# An antibody Fv against a bacterial RNase P protein

One arginine stands out on this ribonuclease P protein component from Microthrixaceae. It projects from a helix near the C-terminus, and in the starting antibody Fv it lay against CDR-L1, meeting both tyrosine rings and an aspartate. The structures here are models, so every effect on binding is a prediction rather than a measurement.

Target: MPSSQGSRPPVGLTWRLTGRQAFHSLRRAGRKGHSGPVTVISAPSSAARPRVAFALSRKVGTAVTRNLIRRRLRALMSEAEQQGRLPINDYLIVGAPAITTLSYPQLRDHLSAAVRSANRPRSGVAR

Starting Fv: VH: QVQLKESGPGLVAPSQSLSITCTVSGFSLTSYGVHWVRQPPGKGLEWLGVIYYSGYTYYNSALMSRLSINRDNSKSQVFLKLNSLQTDDTAIYYCARSDNNGLKGFDYWGQGTLVTVSA VL: DIQMTQSPASLSASVGETVTITCRASENIYDYLAWYQHKQGKSPQLLVYNADSLAEGVPSRFSGSGSGTQFSLKINSLQPEDFGSYYCQHPNLKSWTFGGGTKLEIK

In silico complex, binder last:
């Protein structure tokens, strides 16, 4: 018997990935994608929406600079979710120091490429 | 081995509702999305909707007022319901699987089931 | 709503020829583009994903290319089993839009 009806996800912001355990699982078992100074690690999730965390070391800059980059990355991930281009996974976004040199459009392009690469299926190996 | 199989009514009258069941094996509905696609006679493929592994659904906007997709994970079944049938709903109906973590496309398809809507 | 336009709608070719089918998106879709083969009486089969990646078991005479709004499927040295219909598709979580299709017939 059918036990549940599908539901529509809420429109809006990407859920925040929280918890040390979820973060460590992502680093251990996640798939990686890279573009310029942006690395994305993606892992399957049972959550109803994508969840996102950020890793920006002190080498990236001051706390003020890191918070600005975090805000830009969160906005871009929310944009991707709203546009239907963000698979429902857990994500860790890692920024190398050169991330501070990117314009917002450049950051969008690198983040988008890294997300696509991290979510790329491995079927058909090395083609 | 991954398989999907559609089971439907064959012939249905206009104004009635269509119900088709997709039974899957070789994978879990909690790990993959299942889509519905149809092909009317002499026409191309038309995506109808999806139920993702999370349970969220999306529908073709042209049909969403008449369409619903549900599942029963324990029975490995996905259900398509299309209300208020018209003769132009005659088509071969397929279910298909999408990759669990990417926007790859549909790697496995059912054989399809013909549904004829006729008075 | 993103529109996918395929051309040509139909194409005749001989065994051994090389053919190219095109697909245009109404807006930038990056490399989110898949190609399918659909032979009469059979289920569709995924050929290419991510614009240029061959699916499992697909012969190397098939190749996909393009990004942004312009995409192509190329079939080198056509074989008898390659005749049928071909569809592009833009994968998007909210909508998985197919192109109108291209019928490839034997000359």
């Amino acid at each position: 018997m059918p036990s549940s009806q599908g539901s529509r996800p809420p429109v809006g912001l990407t859920w925040r990935l929280t918890g040390r355990q979820a973060f460590h699982s992502l680093r251990r078992a996640g798939r990686k994608g890279h573009s310029g100074p942006v690395t994305v690690i993606s892992a399957p999730s049972s959550a109803a929406r994508p969840r996102v965390a950020f890793a920006l070391s002190r080498k990236v800059g001051t706390a003020v600079t890191r918070n600005l980059i975090r805000r830009r990355l969160r906005a871009l991930m929310s944009e991707a979710e709203q546009q239907g281009r963000l698979p429902i996974n857990d994500y860790l976004i890692v920024g190398a120091p050169a991330i501070t040199t990117l314009s917002y459009p450049q950051l969008r392009d690198h983040l988008s490429a890294a997300v696509r690469s991290a979510n790329r299926p491995r079927s058909g190996v090395a083609r | 081995q991954v398989q999907l199989k559609e089971s439907g009514p064959g012939l249905v009258a206009p104004s009635q509702s269509l119900s088709i069941t997709c039974t899957v094996s070789g994978f879990s509905l909690t790990s993959y999305g299942v889509h519905w696609v149809r092909q009317p006679p002499g026409k191309g493929l038309e995506w109808l909707g999806v139920i993702y592994y999370s349970g969220y659904t999306y529908y073709n906007s042209a049909l969403m007022s008449r369409l619903s997709i549900n599942r029963d994970n324990s029975k490995s079944q996905v259900f398509l319901k299309l209300n208020s049938l018209q003769t132009d709903d005659t088509a071969i109906y397929y279910c298909a699987r999408s990759d669990n973590n990417g926007l790859k496309g549909f790697d496995y398809w059912g054989q399809g089931t013909l549904v004829t809507v006729s008075a | 709503d993103i529109q996918m336009t395929q051309s040509p709608a139909s194409l005749s070719a001989s065994v051994g020829e090389t053919v190219t089918i095109t697909c245009r998106a109404s807006e930038n879709i990056y490399d989110y583009l898949a190609w399918y083969q659909h032979k009469q009486g059979k289920s569709p089969q995924l050929l290419v994903y991510n614009a240029d990646s061959l699916a499992e078991g697909v012969p190397s005479r098939f190749s996909g290319s393009g990004s942004g709004t312009q995409f192509s499927l190329k079939i080198n040295s056509l074989q008898p089993e390659d005749f049928g219909s071909y569809y592009c598709q833009h994968p998007n979580l909210k909508s998985w839009t197919f192109g109108g299709g291209t019928k490839l017939e034997i000359k």

That arginine is the target's R116. Numbering runs sequentially along each chain, and binder residues carry a VH or VL label.

## CDR-H2 and the third loops

The first mutant was VH Y58H, in CDR-H2, where the tyrosine packed on target P9. Predicted affinity fell steeply, and no reliable binding pose emerged. Aromatic rings stack well on proline, and histidine's smaller, more polar ring may have been a poor substitute.

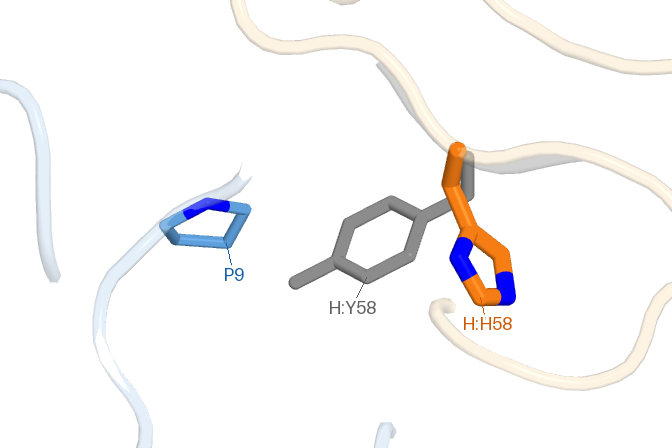
VH Y58H overlaid on the earlier pose near target P9, with the old side chain gray, the new one orange and the target blue. Only one of the repeated predictions is pictured each time, with dashes for its possible hydrogen bonds; the text follows the consensus of the predictions, so the two can differ.

VH S98T changed a CDR-H3 serine with no consistent target contact. It left the modelled hold far looser than the running best's, with the pose uncertain. Contacts don't explain this, though the added methyl may have crowded the loop's base.

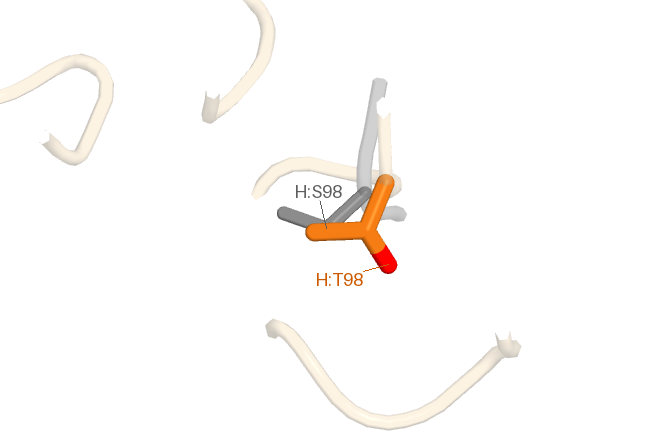
VH S98T, with no target residue close enough to draw.

In CDR-L3, VL K94I replaced a lysine that hydrogen-bonded to the backbone of target Q82 and rested on G84. The variant sharply reduced predicted binding and could not be placed with confidence. Isoleucine's side chain cannot donate a hydrogen bond, which probably mattered beside exposed backbone.

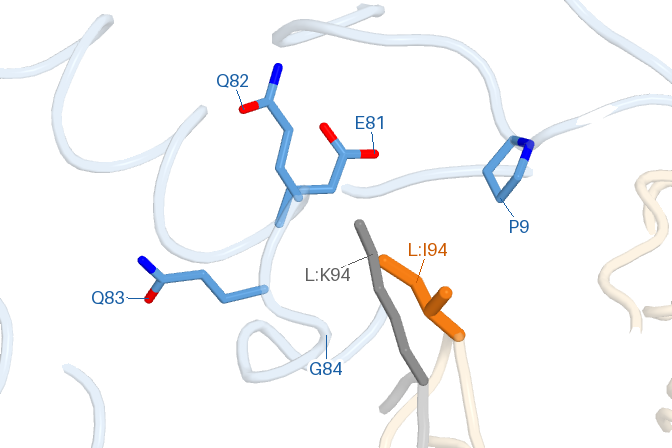
VL K94I near target P9 and E81 through G84.

## CDR-L2 and its neighbor CDR-H3

VL D52I removed a CDR-L2 aspartate that formed a salt bridge with target R120. The edit destabilized the modelled complex. Isoleucine found no lasting partner, and VL N50 also lost its packing on R120, suggesting that the charge pair had helped hold the arginine in place.

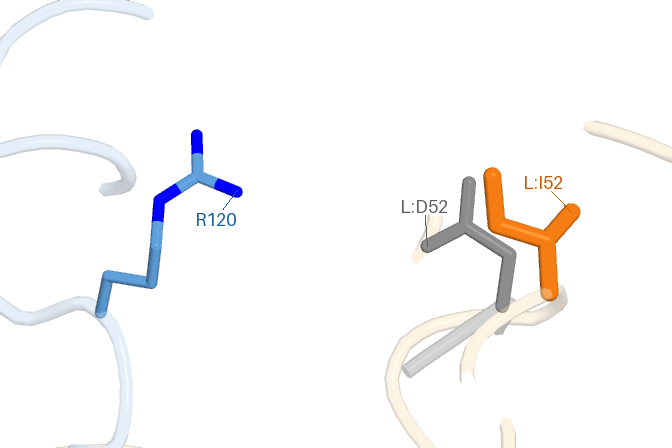
VL D52I beside target R120.

VH N101F put a large ring in CDR-H3, where asparagine had only grazed target R31, P87, N89 and N119. Computed affinity dropped heavily, and the model settled on no dependable pose. This mostly polar spot may have had little room for phenylalanine.

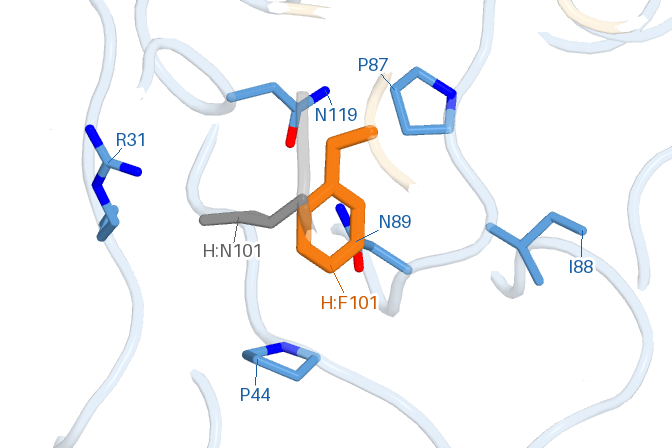
VH N101F overlaid on the earlier pose, among target R31, P87, N89 and N119.

VL E56D shortened a glutamate that just brushed target S123. The predicted hold stayed about as it was. Aspartate made no regular contact, so little seems to have been at stake, and a new hydrogen bond from VH Y53 to the target's S45 backbone brought no evident gain.

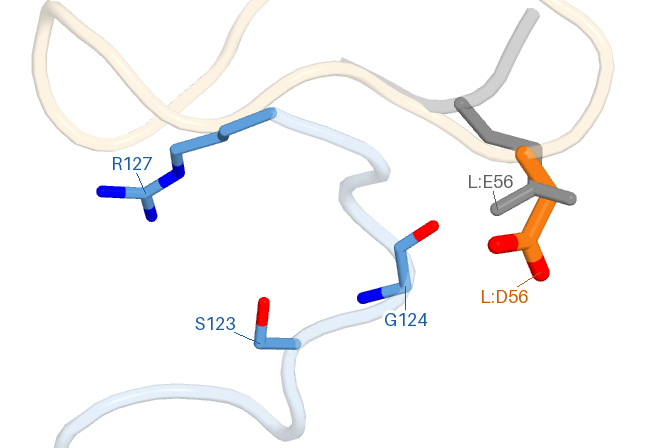
VL E56D near target S123, G124 and R127.

## The VH loops and the target's prolines

VH Y58M offered a flexible hydrophobic chain in place of the ring on target P9. It greatly reduced predicted binding, leaving the Fv's placement in doubt. Hydrophobicity alone apparently could not replace tyrosine's shape.

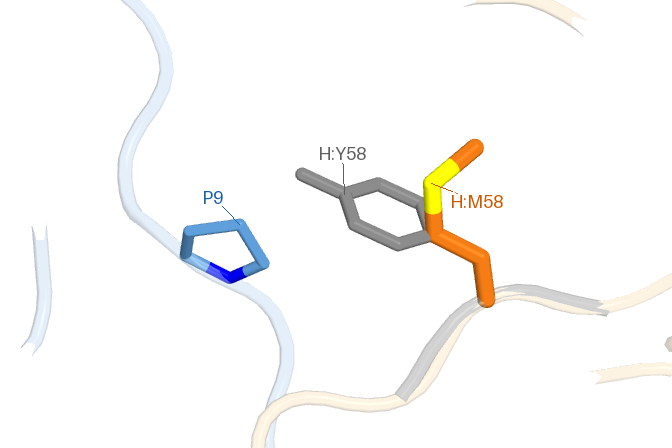
VH Y58M overlaid on the earlier pose beside target P9.

VH K104L changed a CDR-H3 lysine that lay against target P121. The modelled complex was about as stable as before. Leucine packed on the same proline, suggesting that this contact needed hydrocarbon rather than charge.

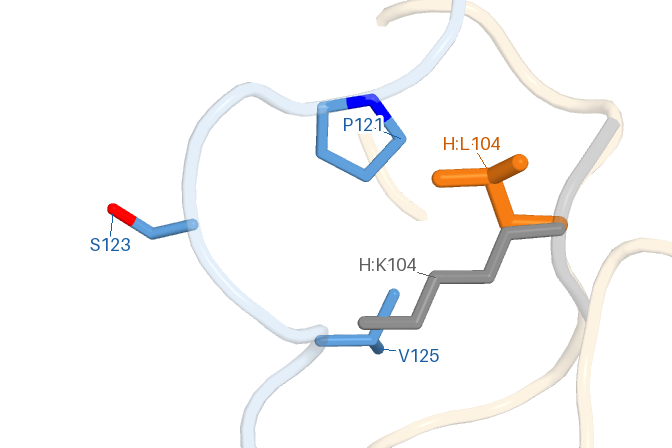
VH K104L near target P121, S123 and V125.

VH N101D gave a negative charge to the asparagine lightly touching target R31, P87, N89 and N119. Predicted affinity plunged, and no convincing pose remained. Aspartate is nearly the same size but lacks the amide's hydrogen-bond donor. Since phenylalanine also fared badly, the amide itself may have been what this position needed.

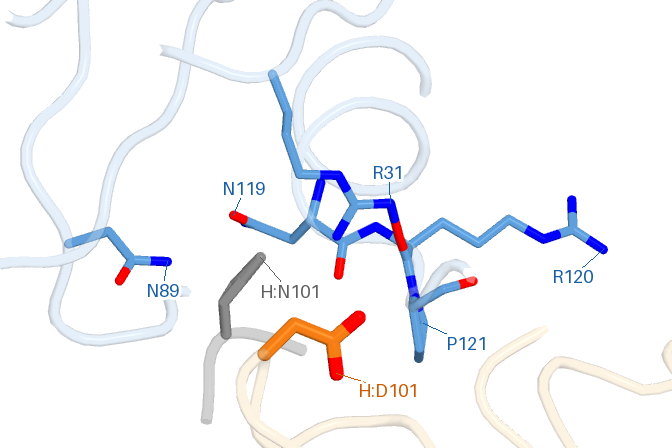
VH N101D overlaid on the earlier pose near target R31, N89 and N119 through P121.

VH Y58E swapped the tyrosine on target P9 for an acid. The computed hold became much looser, again without a trustworthy pose. With histidine, methionine and glutamate all falling short, the likeliest need was a broad aromatic ring, whether for packing or for shaping CDR-H2.

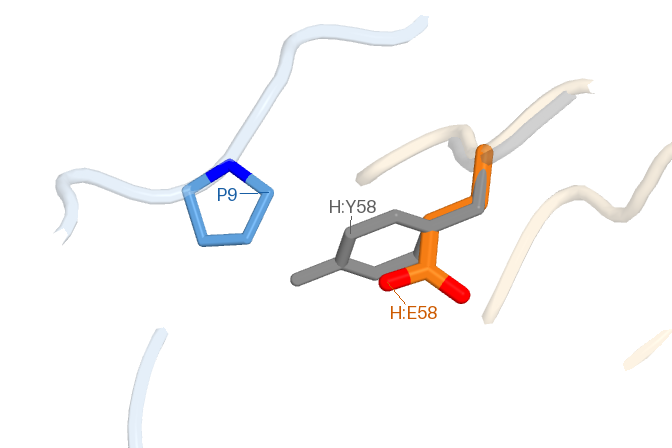
VH Y58E overlaid on the earlier pose beside target P9.

VH G102R added a long side chain to CDR-H3, where glycine had no stable target contact. It improved predicted binding by a wide margin and became the running best. The arginine packed on target P121, while VH N101 gained hydrogen bonds to N89 and the I88 backbone, and VH Y53 to the S45 backbone. Better seating of the loop probably outweighed the like charge of target R31 nearby.

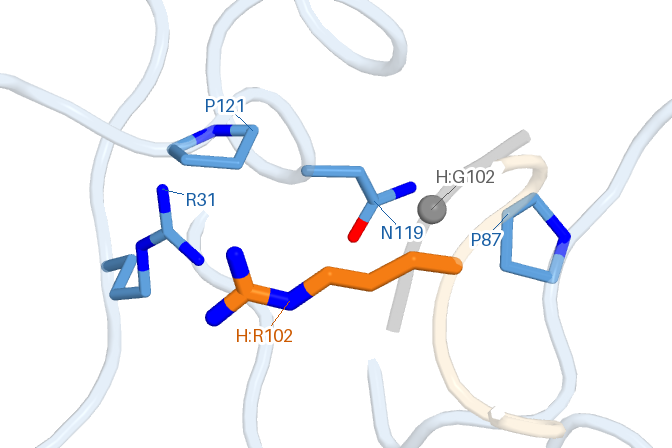
VH G102R among target R31, P87, N119 and P121.

## Along the target's C-terminal tail

With VH G102R carried forward, VL S53D altered a serine that now only skimmed target R120. Modelled stability was essentially unchanged, and the edit was not kept. Aspartate did form salt bridges with target R120 and R122, and the VL N50 backbone hydrogen-bonded to R120. Such pairs on a flexible tail may barely repay the cost of shedding water.

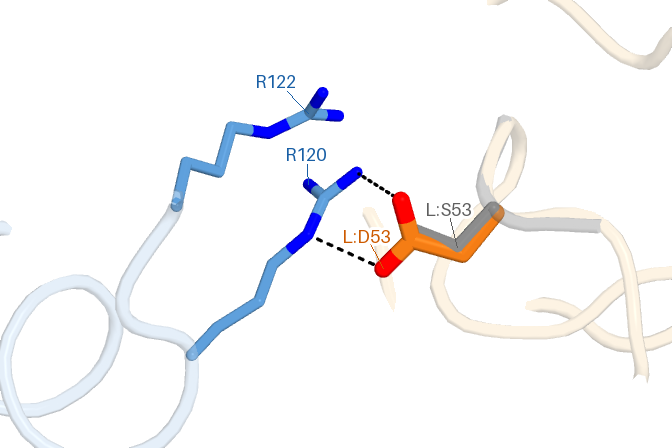
VL S53D beside target R120 and R122.

VH K104V replaced a lysine that, in this background, had no persistent target contact. Predicted affinity climbed, making this the running best. Valine packed on target P121 and V125. Elsewhere, VH Y108 met target A126, while VL Y49 packed on V125 and VL E56 paired backbones with it. A compact hydrophobe may have let the tail settle. Leucine had been neutral, but before VH G102R, so shape and background cannot be separated.

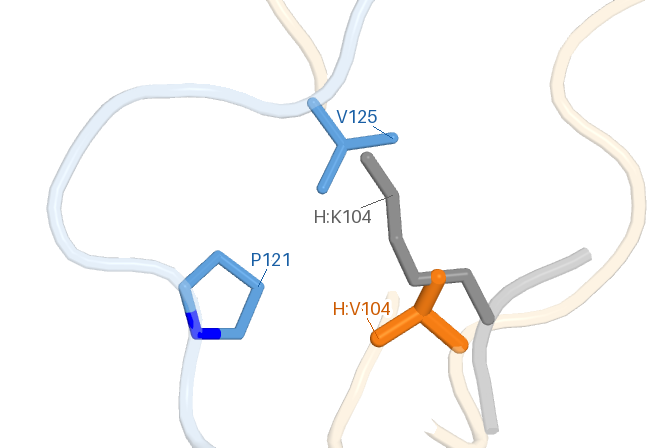
VH K104V against target P121 and V125.

Next, on the VH G102R/K104V design, came VH N100F, at an asparagine whose backbone hydrogen-bonded to that of target I88. The expected hold was far looser. The backbone bond survived and VL L93 gained packing on I88, but VH N101 lost contact with target P44. The ring may have distorted CDR-H3, though these shifts hardly explain so large a loss.

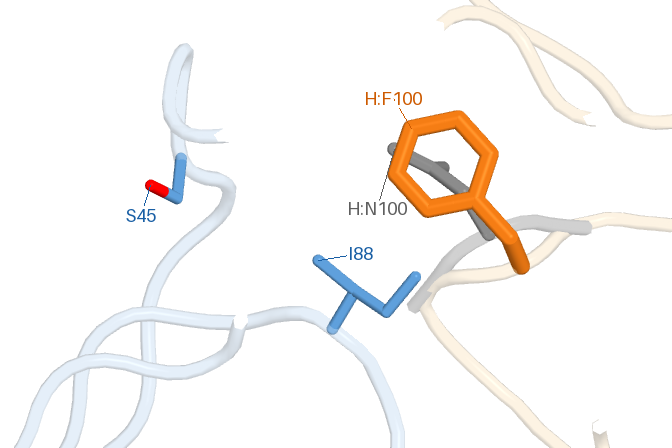
VH N100F near target S45 and I88.

VL E56Q neutralized the glutamate now paired, backbone to backbone, with target V125. It did essentially nothing to predicted binding. Glutamine kept that bond, hydrogen-bonded to the target's G124 backbone and packed along G124 through A126. As with aspartate earlier, side-chain identity seemed to matter little.

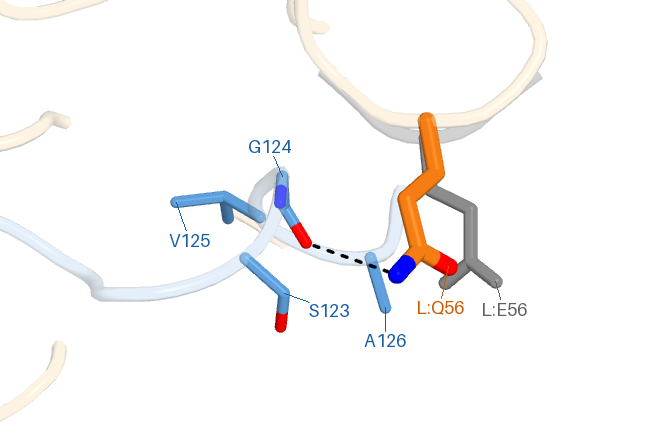
VL E56Q alongside target S123 through A126.

## CDR-L1

VL I29T changed an isoleucine in marginal contact with target R85. It stabilized the modelled complex and was kept. Threonine itself made no sustained contact, but VL Y30 gained packing on target R85 and R108, and VH R102 hydrogen-bonded to the R120 backbone. Meanwhile, VH S54 and Y56 lost contact with target A48, and VH Y53 lost its bond to S45. The benefit was probably indirect, perhaps through a repositioned CDR-L1.

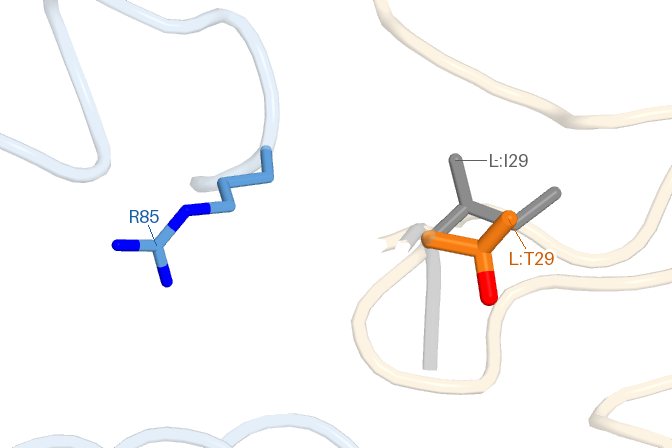
VL I29T near target R85.

## What this target wants

The best design combined VH G102R/K104V with VL I29T. It was predicted to bind far better than the start, with a confidently modelled interface.

Final Fv: VH: QVQLKESGPGLVAPSQSLSITCTVSGFSLTSYGVHWVRQPPGKGLEWLGVIYYSGYTYYNSALMSRLSINRDNSKSQVFLKLNSLQTDDTAIYYCARSDNNRLVGFDYWGQGTLVTVSA VL: DIQMTQSPASLSASVGETVTITCRASENTYDYLAWYQHKQGKSPQLLVYNADSLAEGVPSRFSGSGSGTQFSLKINSLQPEDFGSYYCQHPNLKSWTFGGGTKLEIK

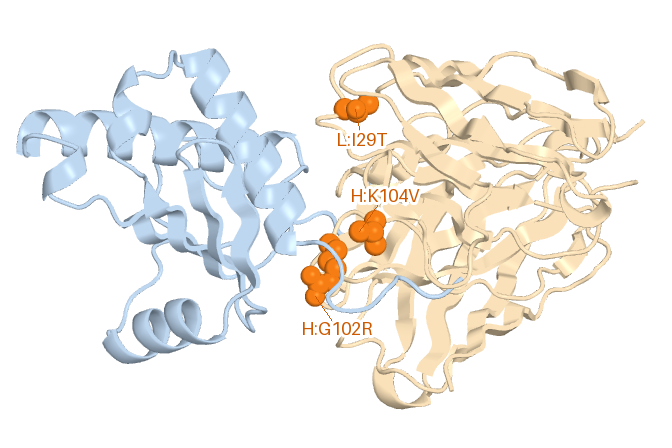
The final complex, with the target pale blue, the binder pale orange and the changed side chains as orange spheres.

The predictions favor a CDR-H3 that combines hydrogen bonding with packing. VH N101 offers an amide to the target's I88–N89 stretch, VH R102 reaches the N119–R120 backbone and P121, and a small hydrophobe at VH 104 covers P121 and V125, with help from VL Y49.

On the VL side, they favor lysine at 94 for the target's Q82 backbone, threonine over isoleucine at 29, and keeping the acid at 52. VL Y30, D31 and Y32 surround target R116 with rings and a negative charge, although none was edited.

The models argue against bulky rings at VH 100 or 101, an acid at VH 101, and branching at VH 98. They also favor keeping VH Y58, even though it was not among the final design's main contacts. Adding an acid at VL 53 or making conservative swaps at VL 56 brought no predicted gain, even when new contacts appeared.